User: The target is subunit IIA of a PTS lactose/cellobiose transporter from Bacillota, and the site is a surface formed by its helices. The binder is a nanobody, numbered sequentially along its chain rather than by an antibody scheme.

Target: MKGLENILMELVCYAGNAKSMALQAVMKAENKDMEAAKEKLQDAKGELHKAHTIQTDLMTKEIQGEPIEKSILLIHAQDHFMAANTVIELAERFLRLYENFKR

Starting nanobody: QLQLQESGPGLVKPSETLSLTCTVSGGSVSKRSDFLGWIRQPPGKGLEWIGDIDHTRSTHYNPSLENRVTISVDTSKNQFSLKLSSVTAADTAVYYCARTHFDIYSTEPEEVRGQGTLVTVSS

Structure prediction before any mutation:
């Protein structure tokens, strides 16, 4: 079983990857490659899923009474997770805008 | 019309390996942005995510189980499987296979889940 620090670092990595992929999706849409943009956004959501499953597992264990050390790393991981989620939501909107524009 | 059906032994002896197969119909086990996974519900407890595998065959396991879990895909049979080694009574649960799909414009993933199969770990 991995220690909490390693688990939180994985969460940070998955969230960071998801955010990066979402930004890449927007860049592909900017370059009018909408098929690649949509695929990259789907990949970003899949990567966020990996972070979300870790977060849900940790929350479930805490609710069931297992103590979780409150640390700056835990807070940092939550910040990365929420940032990735927000960027993905905005990337969805940007892809819709580029899809609707005629030039 | 995607359908998932679990199969495998309902009784496993302690220290042995629990082995389940999920047969997929109405869809493919190799679809991009699909995660093929396993979840379980021990008696009187909530659902516990076990792990999943994506179209590239990359696996992502629950950290509390990862040293005992193997998930694999057989594209020729359109199936995916779970192996959980060194089982104990704590591994007694209803096991579900599931497919999670991420639609590009939906805020929620789409999940299709099998009916579930009870696996009891007992002498």
């Amino acid at each position: 079983m991995k220690g909490l620090e390693n688990i939180l670092m994985e969460l940070v990595c998955y969230a960071g990857n998801a955010k990066s992929m979402a930004l890449q999706a927007v860049m592909k849409a900017e370059n009018k490659d909408m098929e690649a943009a949509k695929e990259k956004l789907q990949d970003a959501k899949g990567e966020l899923h990996k972070a979300h499953t870790i977060q849900t597992d940790l929350m479930t264990k805490e609710i069931q009474g297992e103590p979780i050390e409150k640390s700056i790393l835990l807070i940092h991981a939550q910040d990365h997770f929420m940032a990735a989620n927000t960027v993905i939501e905005l990337a969805e909107r940007f892809l819709r805008l580029y899809e609707n524009f005629k030039r | 019309q995607l359908q998932l059906q679990e199969s495998g032994p309902g009784l496993v002896k302690p220290s042995e390996t629990l082995s389940l197969t999920c047969t997929v119909s109405g869809g493919s086990v190799s679809k991009r942005s699909d995660f093929l996974g396993w979840i379980r519900q021990p008696p009187g407890k909530g659902l516990e995510w076990i792990g999943d595998i994506d179209h590239t065959r990359s696996t992502h396991y629950n950290p509390s189980l990862e040293n005992r879990v193997t998930i694999s895909v057989d594209t020729s049979k359109n199936q995916f499987s779970l192996k959980l080694s060194s089982v104990t009574a704590a591994d007694t649960a209803v096991y579900y296979c599931a497919r999670t799909h991420f639609d590009i414009y939906s805020t929620e993933p789409e999940e299709v889940r099998g009916q579930g199969t009870l696996v009891t770990v007992s002498s």

How do they meet?

Reply: The binder's CDR1 lies near target Q42, D43 and G46, its CDR2 near Y14 and H49, and its CDR3 runs past K45 toward R96. Its framework also touches the target. All structures and outcomes here are model predictions, with no experimental test behind them. Each round modifies the baseline, meaning the best design so far.

User: What happens with R to H at position 32 and F to K at position 102?

Reply: Computed binding goes down sharply, and the binder has no reliable placement. In the baseline, R32 in CDR1 forms a salt bridge with target D43, while F102 in CDR3 rests against target K45, G46 and H49. Histidine may weaken the charge pairing, and lysine may repel K45, but their effects can't be separated.

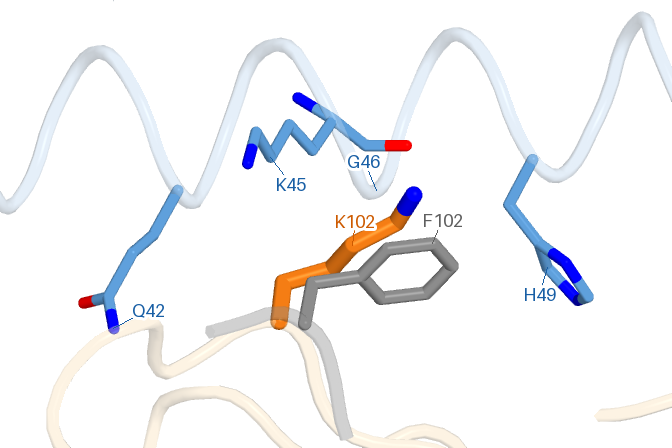
F to K at position 102, overlaid on the baseline pose near target Q42, K45, G46 and H49, with the old side chain gray, the new one orange and target residues blue. Dashes in these pictures mark polar contacts in a single prediction; the text follows the consensus of the predictions, so the two can differ.

User: And S to N at position 33 with F to P at position 35?

Reply: Computed binding goes far down, leaving no trustworthy pose. In the baseline's CDR1, S33 touches target Q42 and F35 covers target G46, H49 and K50. Proline removes the aromatic ring and restricts the backbone, a plausible cause, though asparagine may contribute.

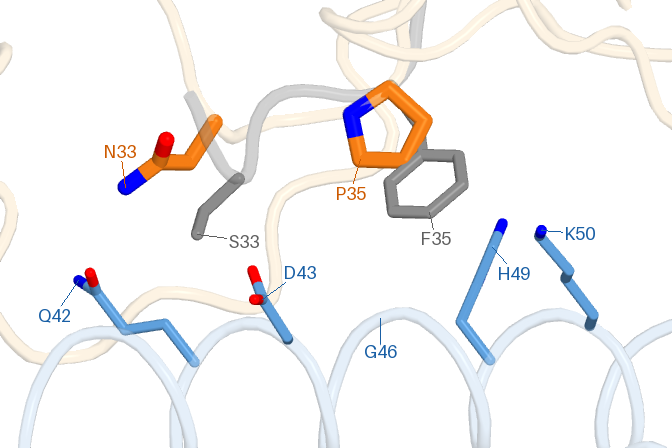
S to N at position 33 and F to P at position 35, overlaid on the baseline pose near target Q42, G46, H49 and K50.

User: What about R to E at position 32 alone?

Reply: That sends computed binding down steeply, with no dependable pose. A negative side chain replaces the positive partner of target D43, and target E39 is also nearby, so repulsion is a likely reason.

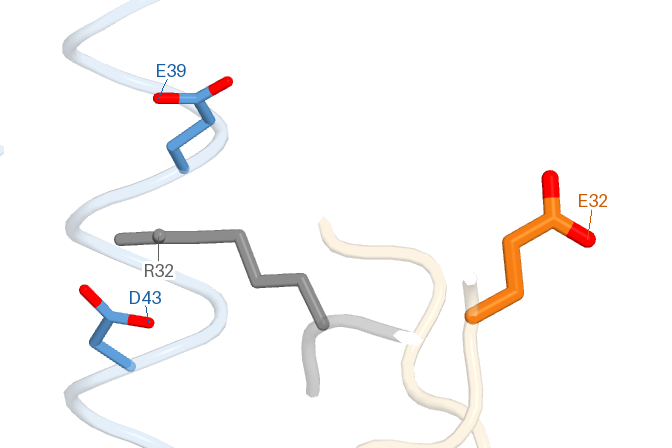
R to E at position 32, overlaid on the baseline pose beside target E39 and D43.

User: How about D to I at position 52 with Y to R at position 105?

Reply: Computed binding goes down heavily, and the placement becomes uncertain. The baseline's D52 in CDR2 hydrogen-bonds to target H49, while Y105 in CDR3 lies against target R96 and hydrogen-bonds to E99. Isoleucine's side chain cannot hydrogen-bond, and arginine would bring like charge toward R96. Either could be responsible.

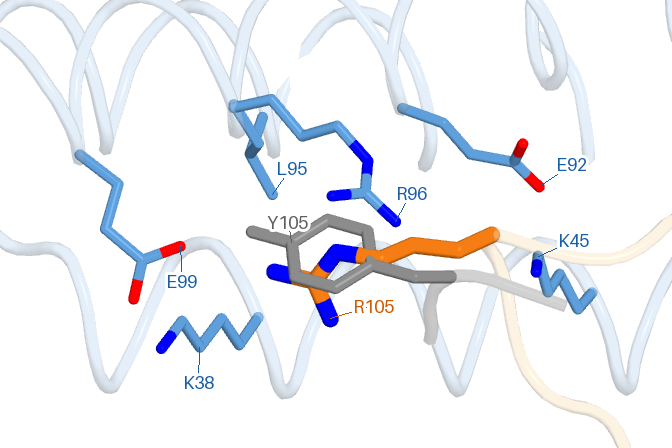
Y to R at position 105, overlaid on the baseline pose near target K38, L95, R96 and E99.

User: What does T to H at position 107 do?

Reply: Computed binding goes up, and this becomes the baseline. Threonine at this CDR3 position only grazes target E92. Histidine hydrogen-bonds to target N85 and E92 and sits against E89 and E92, while binder Y105 gains packing with target L95 and E99. The larger side chain may help directly or by settling the loop.

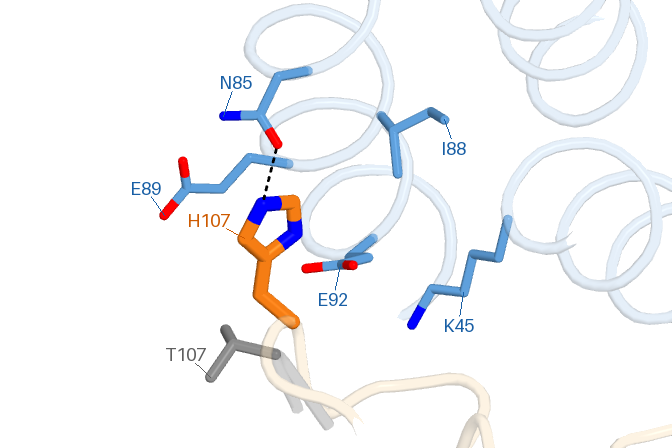
T to H at position 107, with target N85, E89 and E92.

User: And F to L at position 35?

Reply: Computed binding goes down. Phenylalanine contacts target G46 and H49, whereas leucine reaches only H49. The hydrogen bonds from binder D52 to target H49 and binder H60 to target T53 also disappear, despite a new salt bridge from binder D54 to target K50. A flat ring probably covers the helix better where glycine leaves it exposed.

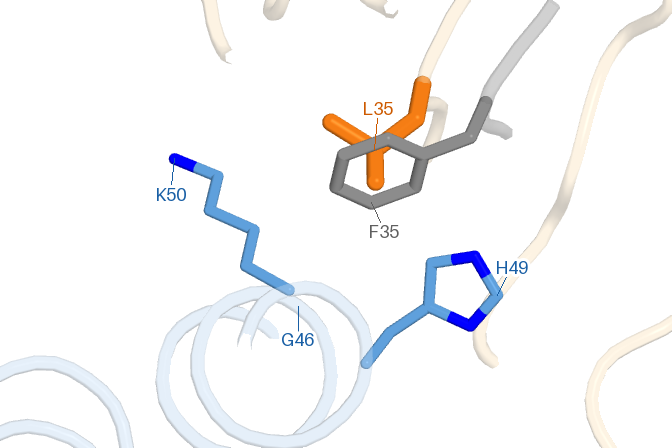
F to L at position 35, with target G46, H49 and K50.

User: What comes of F to Y at position 102?

Reply: This round takes computed binding up, so Y102 joins H107 in the baseline. Tyrosine keeps the backbone hydrogen bond to target Q42 and the packing against K45 and H49. It adds a hydrogen bond to H49, which suggests its hydroxyl supplies a polar partner without sacrificing the ring's fit.

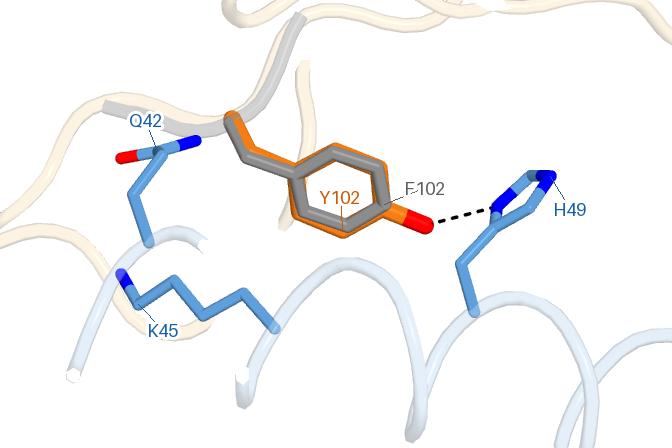
F to Y at position 102, with target Q42, K45 and H49.

User: And Y to E at position 102?

Reply: Computed binding goes a long way down, and no convincing pose emerges. Glutamate might seem a match for target K45, but it lacks the ring that lies against K45 and H49. Aromatic packing appears to matter more here than opposite charge.

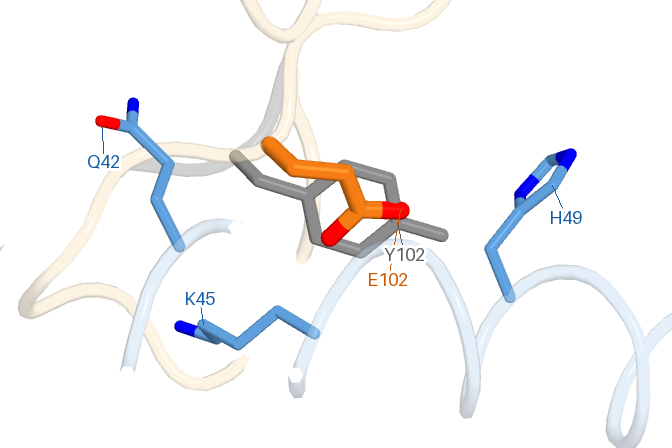
Y to E at position 102, with target Q42, K45 and H49.

User: What about I to V at position 104?

Reply: Computed binding is about level, so the baseline keeps isoleucine. The shorter valine loses target L41 but retains contact with K38 and Q42, along with the backbone hydrogen bond to K45. Reaching L41 seems dispensable for this CDR3 residue.

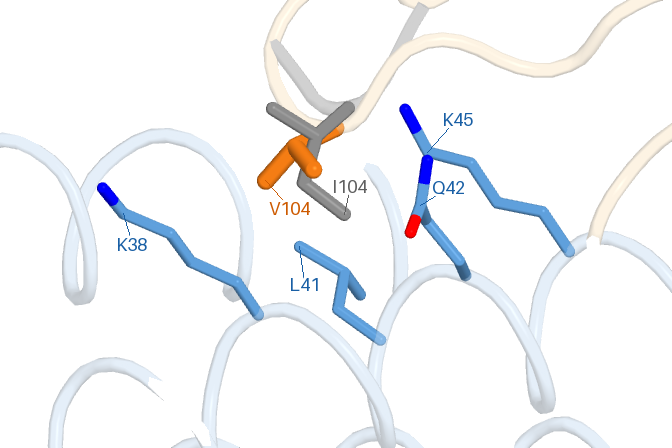
I to V at position 104, with target K38, L41, Q42 and K45.

User: And I to E at position 104?

Reply: Here computed binding goes down sharply. Glutamate loses target L41 too, yet still touches K38, keeps the backbone bond to K45 and hydrogen-bonds to Q42. Those contacts don't explain the drop. One possibility is the cost of partly shielding a charge from water.

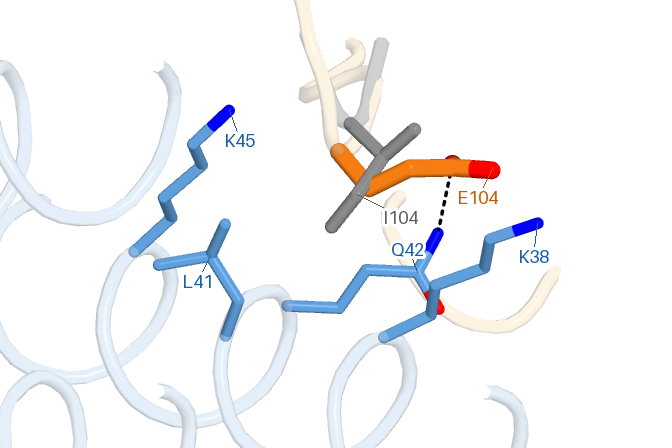
I to E at position 104, with target K38, L41, Q42 and K45.

User: How does H to G at position 107 fare?

Reply: Computed binding goes down by a wide margin. Histidine's hydrogen bonds and packing around target N85, E89 and E92 give way to a faint touch on E92. Glycine may also leave CDR3 too flexible.

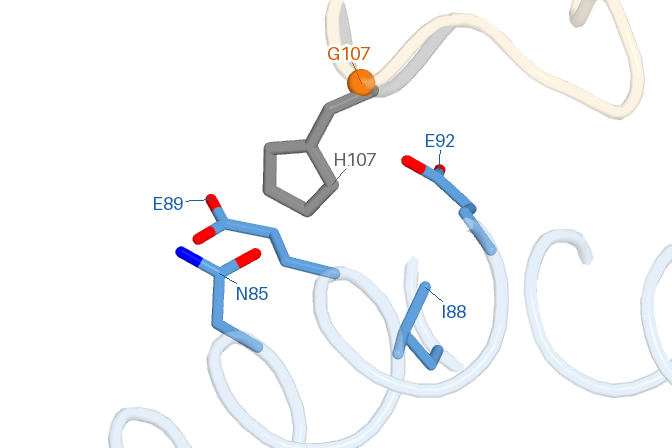
H to G at position 107, with target N85, I88, E89 and E92.

User: What about H to D at position 60?

Reply: The substitution drives computed binding far down. H60 in CDR2 nestles against target Y14, K50 and I54 and hydrogen-bonds to T53. Aspartate only brushes Y14 and K50. It is probably too short and too polar for this partly hydrophobic patch, even with a lysine nearby.

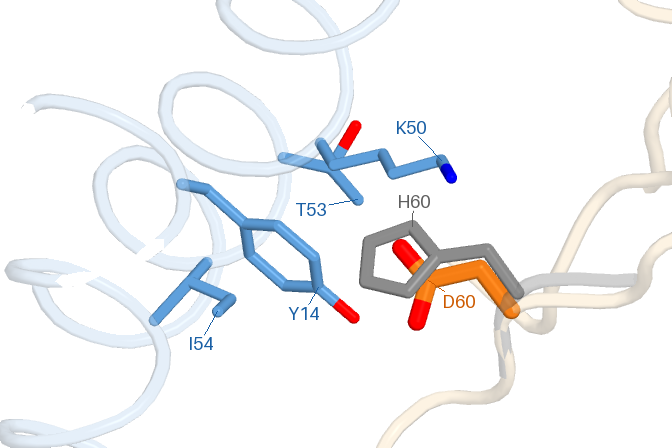
H to D at position 60, with target Y14, K50, T53 and I54.

User: And H to V at position 60 with I to F at position 104?

Reply: Computed binding goes down steeply, without a credible pose. Valine cannot reproduce histidine's side-chain hydrogen bonding at target T53, and phenylalanine may crowd the space isoleucine occupies by target K38, L41 and Q42. This round can't apportion the loss.

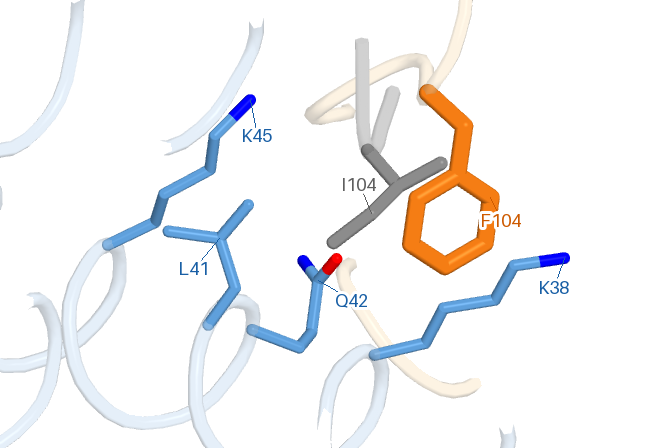
I to F at position 104, overlaid on the baseline pose near target K38, L41, Q42 and K45.

User: What does S to A at position 106 do?

Reply: Computed binding holds roughly steady, and serine stays. Both residues hydrogen-bond to target K45 through the CDR3 backbone, so the hydroxyl appears to add little.

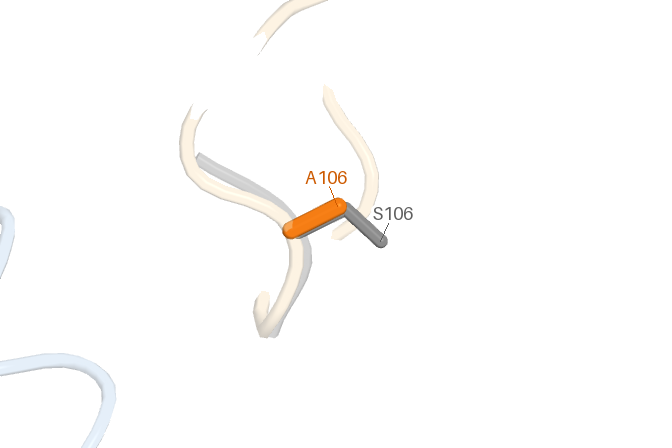
S to A at position 106, with no target residue near enough to draw.

User: How about S to G at position 33 with I to A at position 104?

Reply: Computed binding goes up, and both substitutions enter the baseline. Glycine gives up serine's hydrogen bond to target Q42. Alanine loses target L41 and Q42 but keeps K38 and the backbone bond to K45. Meanwhile binder R32 gains packing and a backbone hydrogen bond with Q42, and binder Y105 reaches K38. Smaller residues may let their neighbours settle closer, though neither can be credited alone.

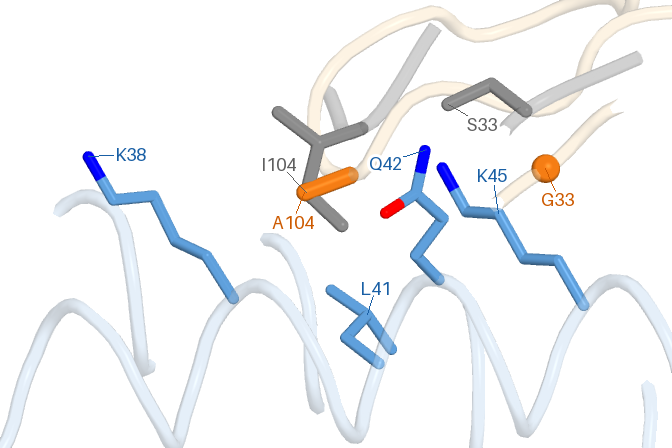
S to G at position 33 and I to A at position 104, with target K38, L41, Q42 and K45.

User: And R to Q at position 32 with D to S at position 52?

Reply: Computed binding goes down heavily, and the pose is unresolved. In this baseline, R32 forms salt bridges with target E39 and D43, which neutral glutamine cannot replace. Serine may also fall short of target H49, the partner of binder D52. Both changes could matter.

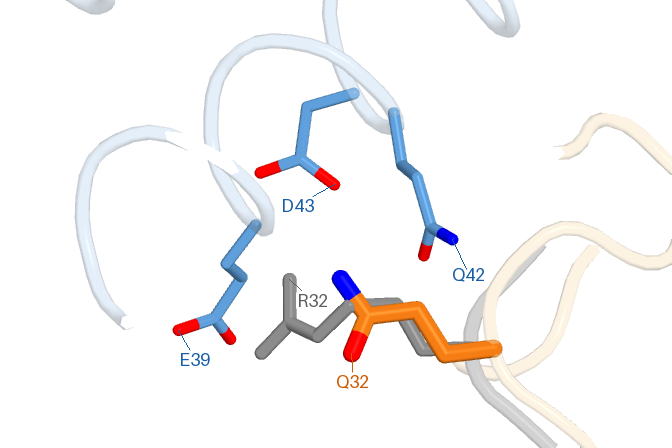
R to Q at position 32, with target E39, Q42 and D43.

User: What happens with H to L at position 107?

Reply: Computed binding is essentially unchanged, and histidine stays. In the current baseline H107 only skims target E89, and leucine makes no lasting contact. Histidine's earlier hydrogen bonds therefore seem unnecessary here. Bulk that supports the loop would fit the threonine and glycine results too, but the contacts don't establish that.

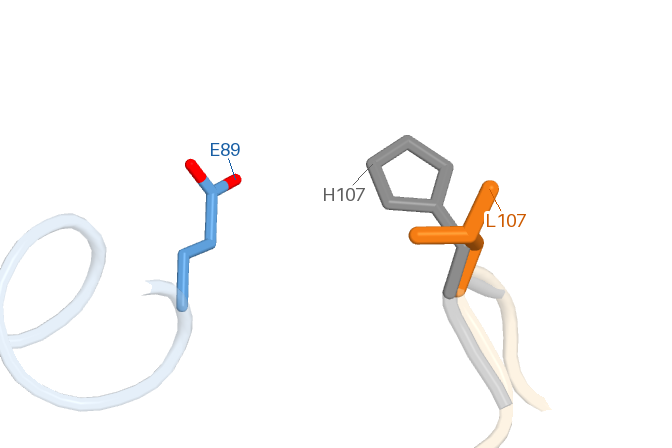
H to L at position 107, with target E89.

User: And F to W at position 35?

Reply: Computed binding stays about the same, so phenylalanine remains. Tryptophan keeps target G46 and H49 and adds K50, while binder S64 loses a hydrogen bond to target K61. The surface seems to accept either aromatic ring.

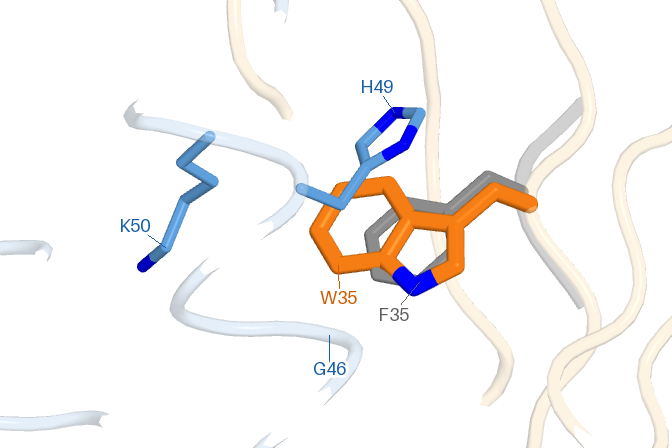
F to W at position 35, with target G46, H49 and K50.

User: What about F to Q at position 35 with H to Y at position 101?

Reply: Computed binding goes far down, with no reliable placement. Glutamine removes the ring covering target G46 and H49, while tyrosine enlarges a CDR3 residue that hardly reaches target Q42. Blaming the lost ring would agree with the leucine result at position 35, but tyrosine may contribute.

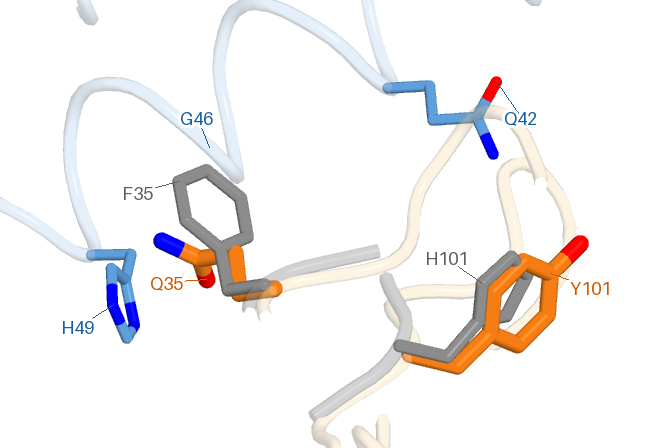
F to Q at position 35 and H to Y at position 101, overlaid on the baseline pose near target Q42, G46 and H49.

User: Which design is best overall?

Reply: The one carrying S to G at position 33, F to Y at position 102, I to A at position 104 and T to H at position 107. Its computed binding is far above the start's, and its interface is predicted with confidence.

Final nanobody: QLQLQESGPGLVKPSETLSLTCTVSGGSVSKRGDFLGWIRQPPGKGLEWIGDIDHTRSTHYNPSLENRVTISVDTSKNQFSLKLSSVTAADTAVYYCARTHYDAYSHEPEEVRGQGTLVTVSS

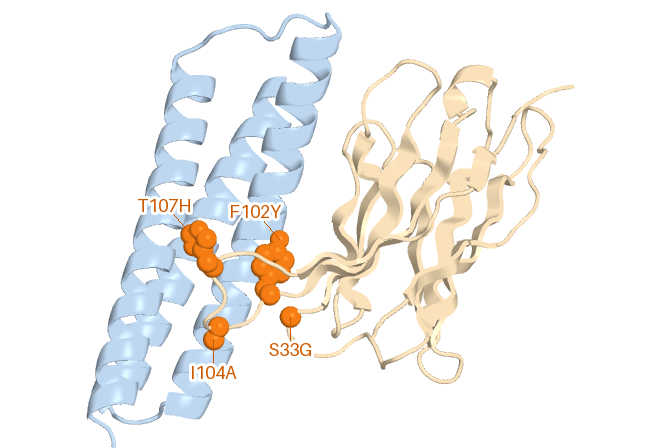
The whole final complex, with the target pale blue, the binder pale orange and side chains that differ from the start as orange spheres.

User: So what does this target want from a binder?

Reply: The predictions favor aromatic rings around target H49: phenylalanine or tryptophan at binder position 35, and tyrosine at 102 for both packing and hydrogen bonding. They also favor arginine at 32, facing target E39 and D43, and histidine at 60, against target Y14, K50, T53 and I54.

The CDR3 backbone holds target K45 through positions 103, 104 and 106. A modest nonpolar residue suits 104, with alanine favored when paired with glycine at 33. Position 106 accepts serine or alanine, and 107 histidine or leucine. Binder D52 and Y105 make contacts that look worth keeping, although neither is changed alone.

The predictions argue against acidic residues at 32, 60, 102 and 104, leucine at 35 and glycine at 107. In particular, a nearby target lysine is not reason enough to trade a well-packed side chain for a negative charge.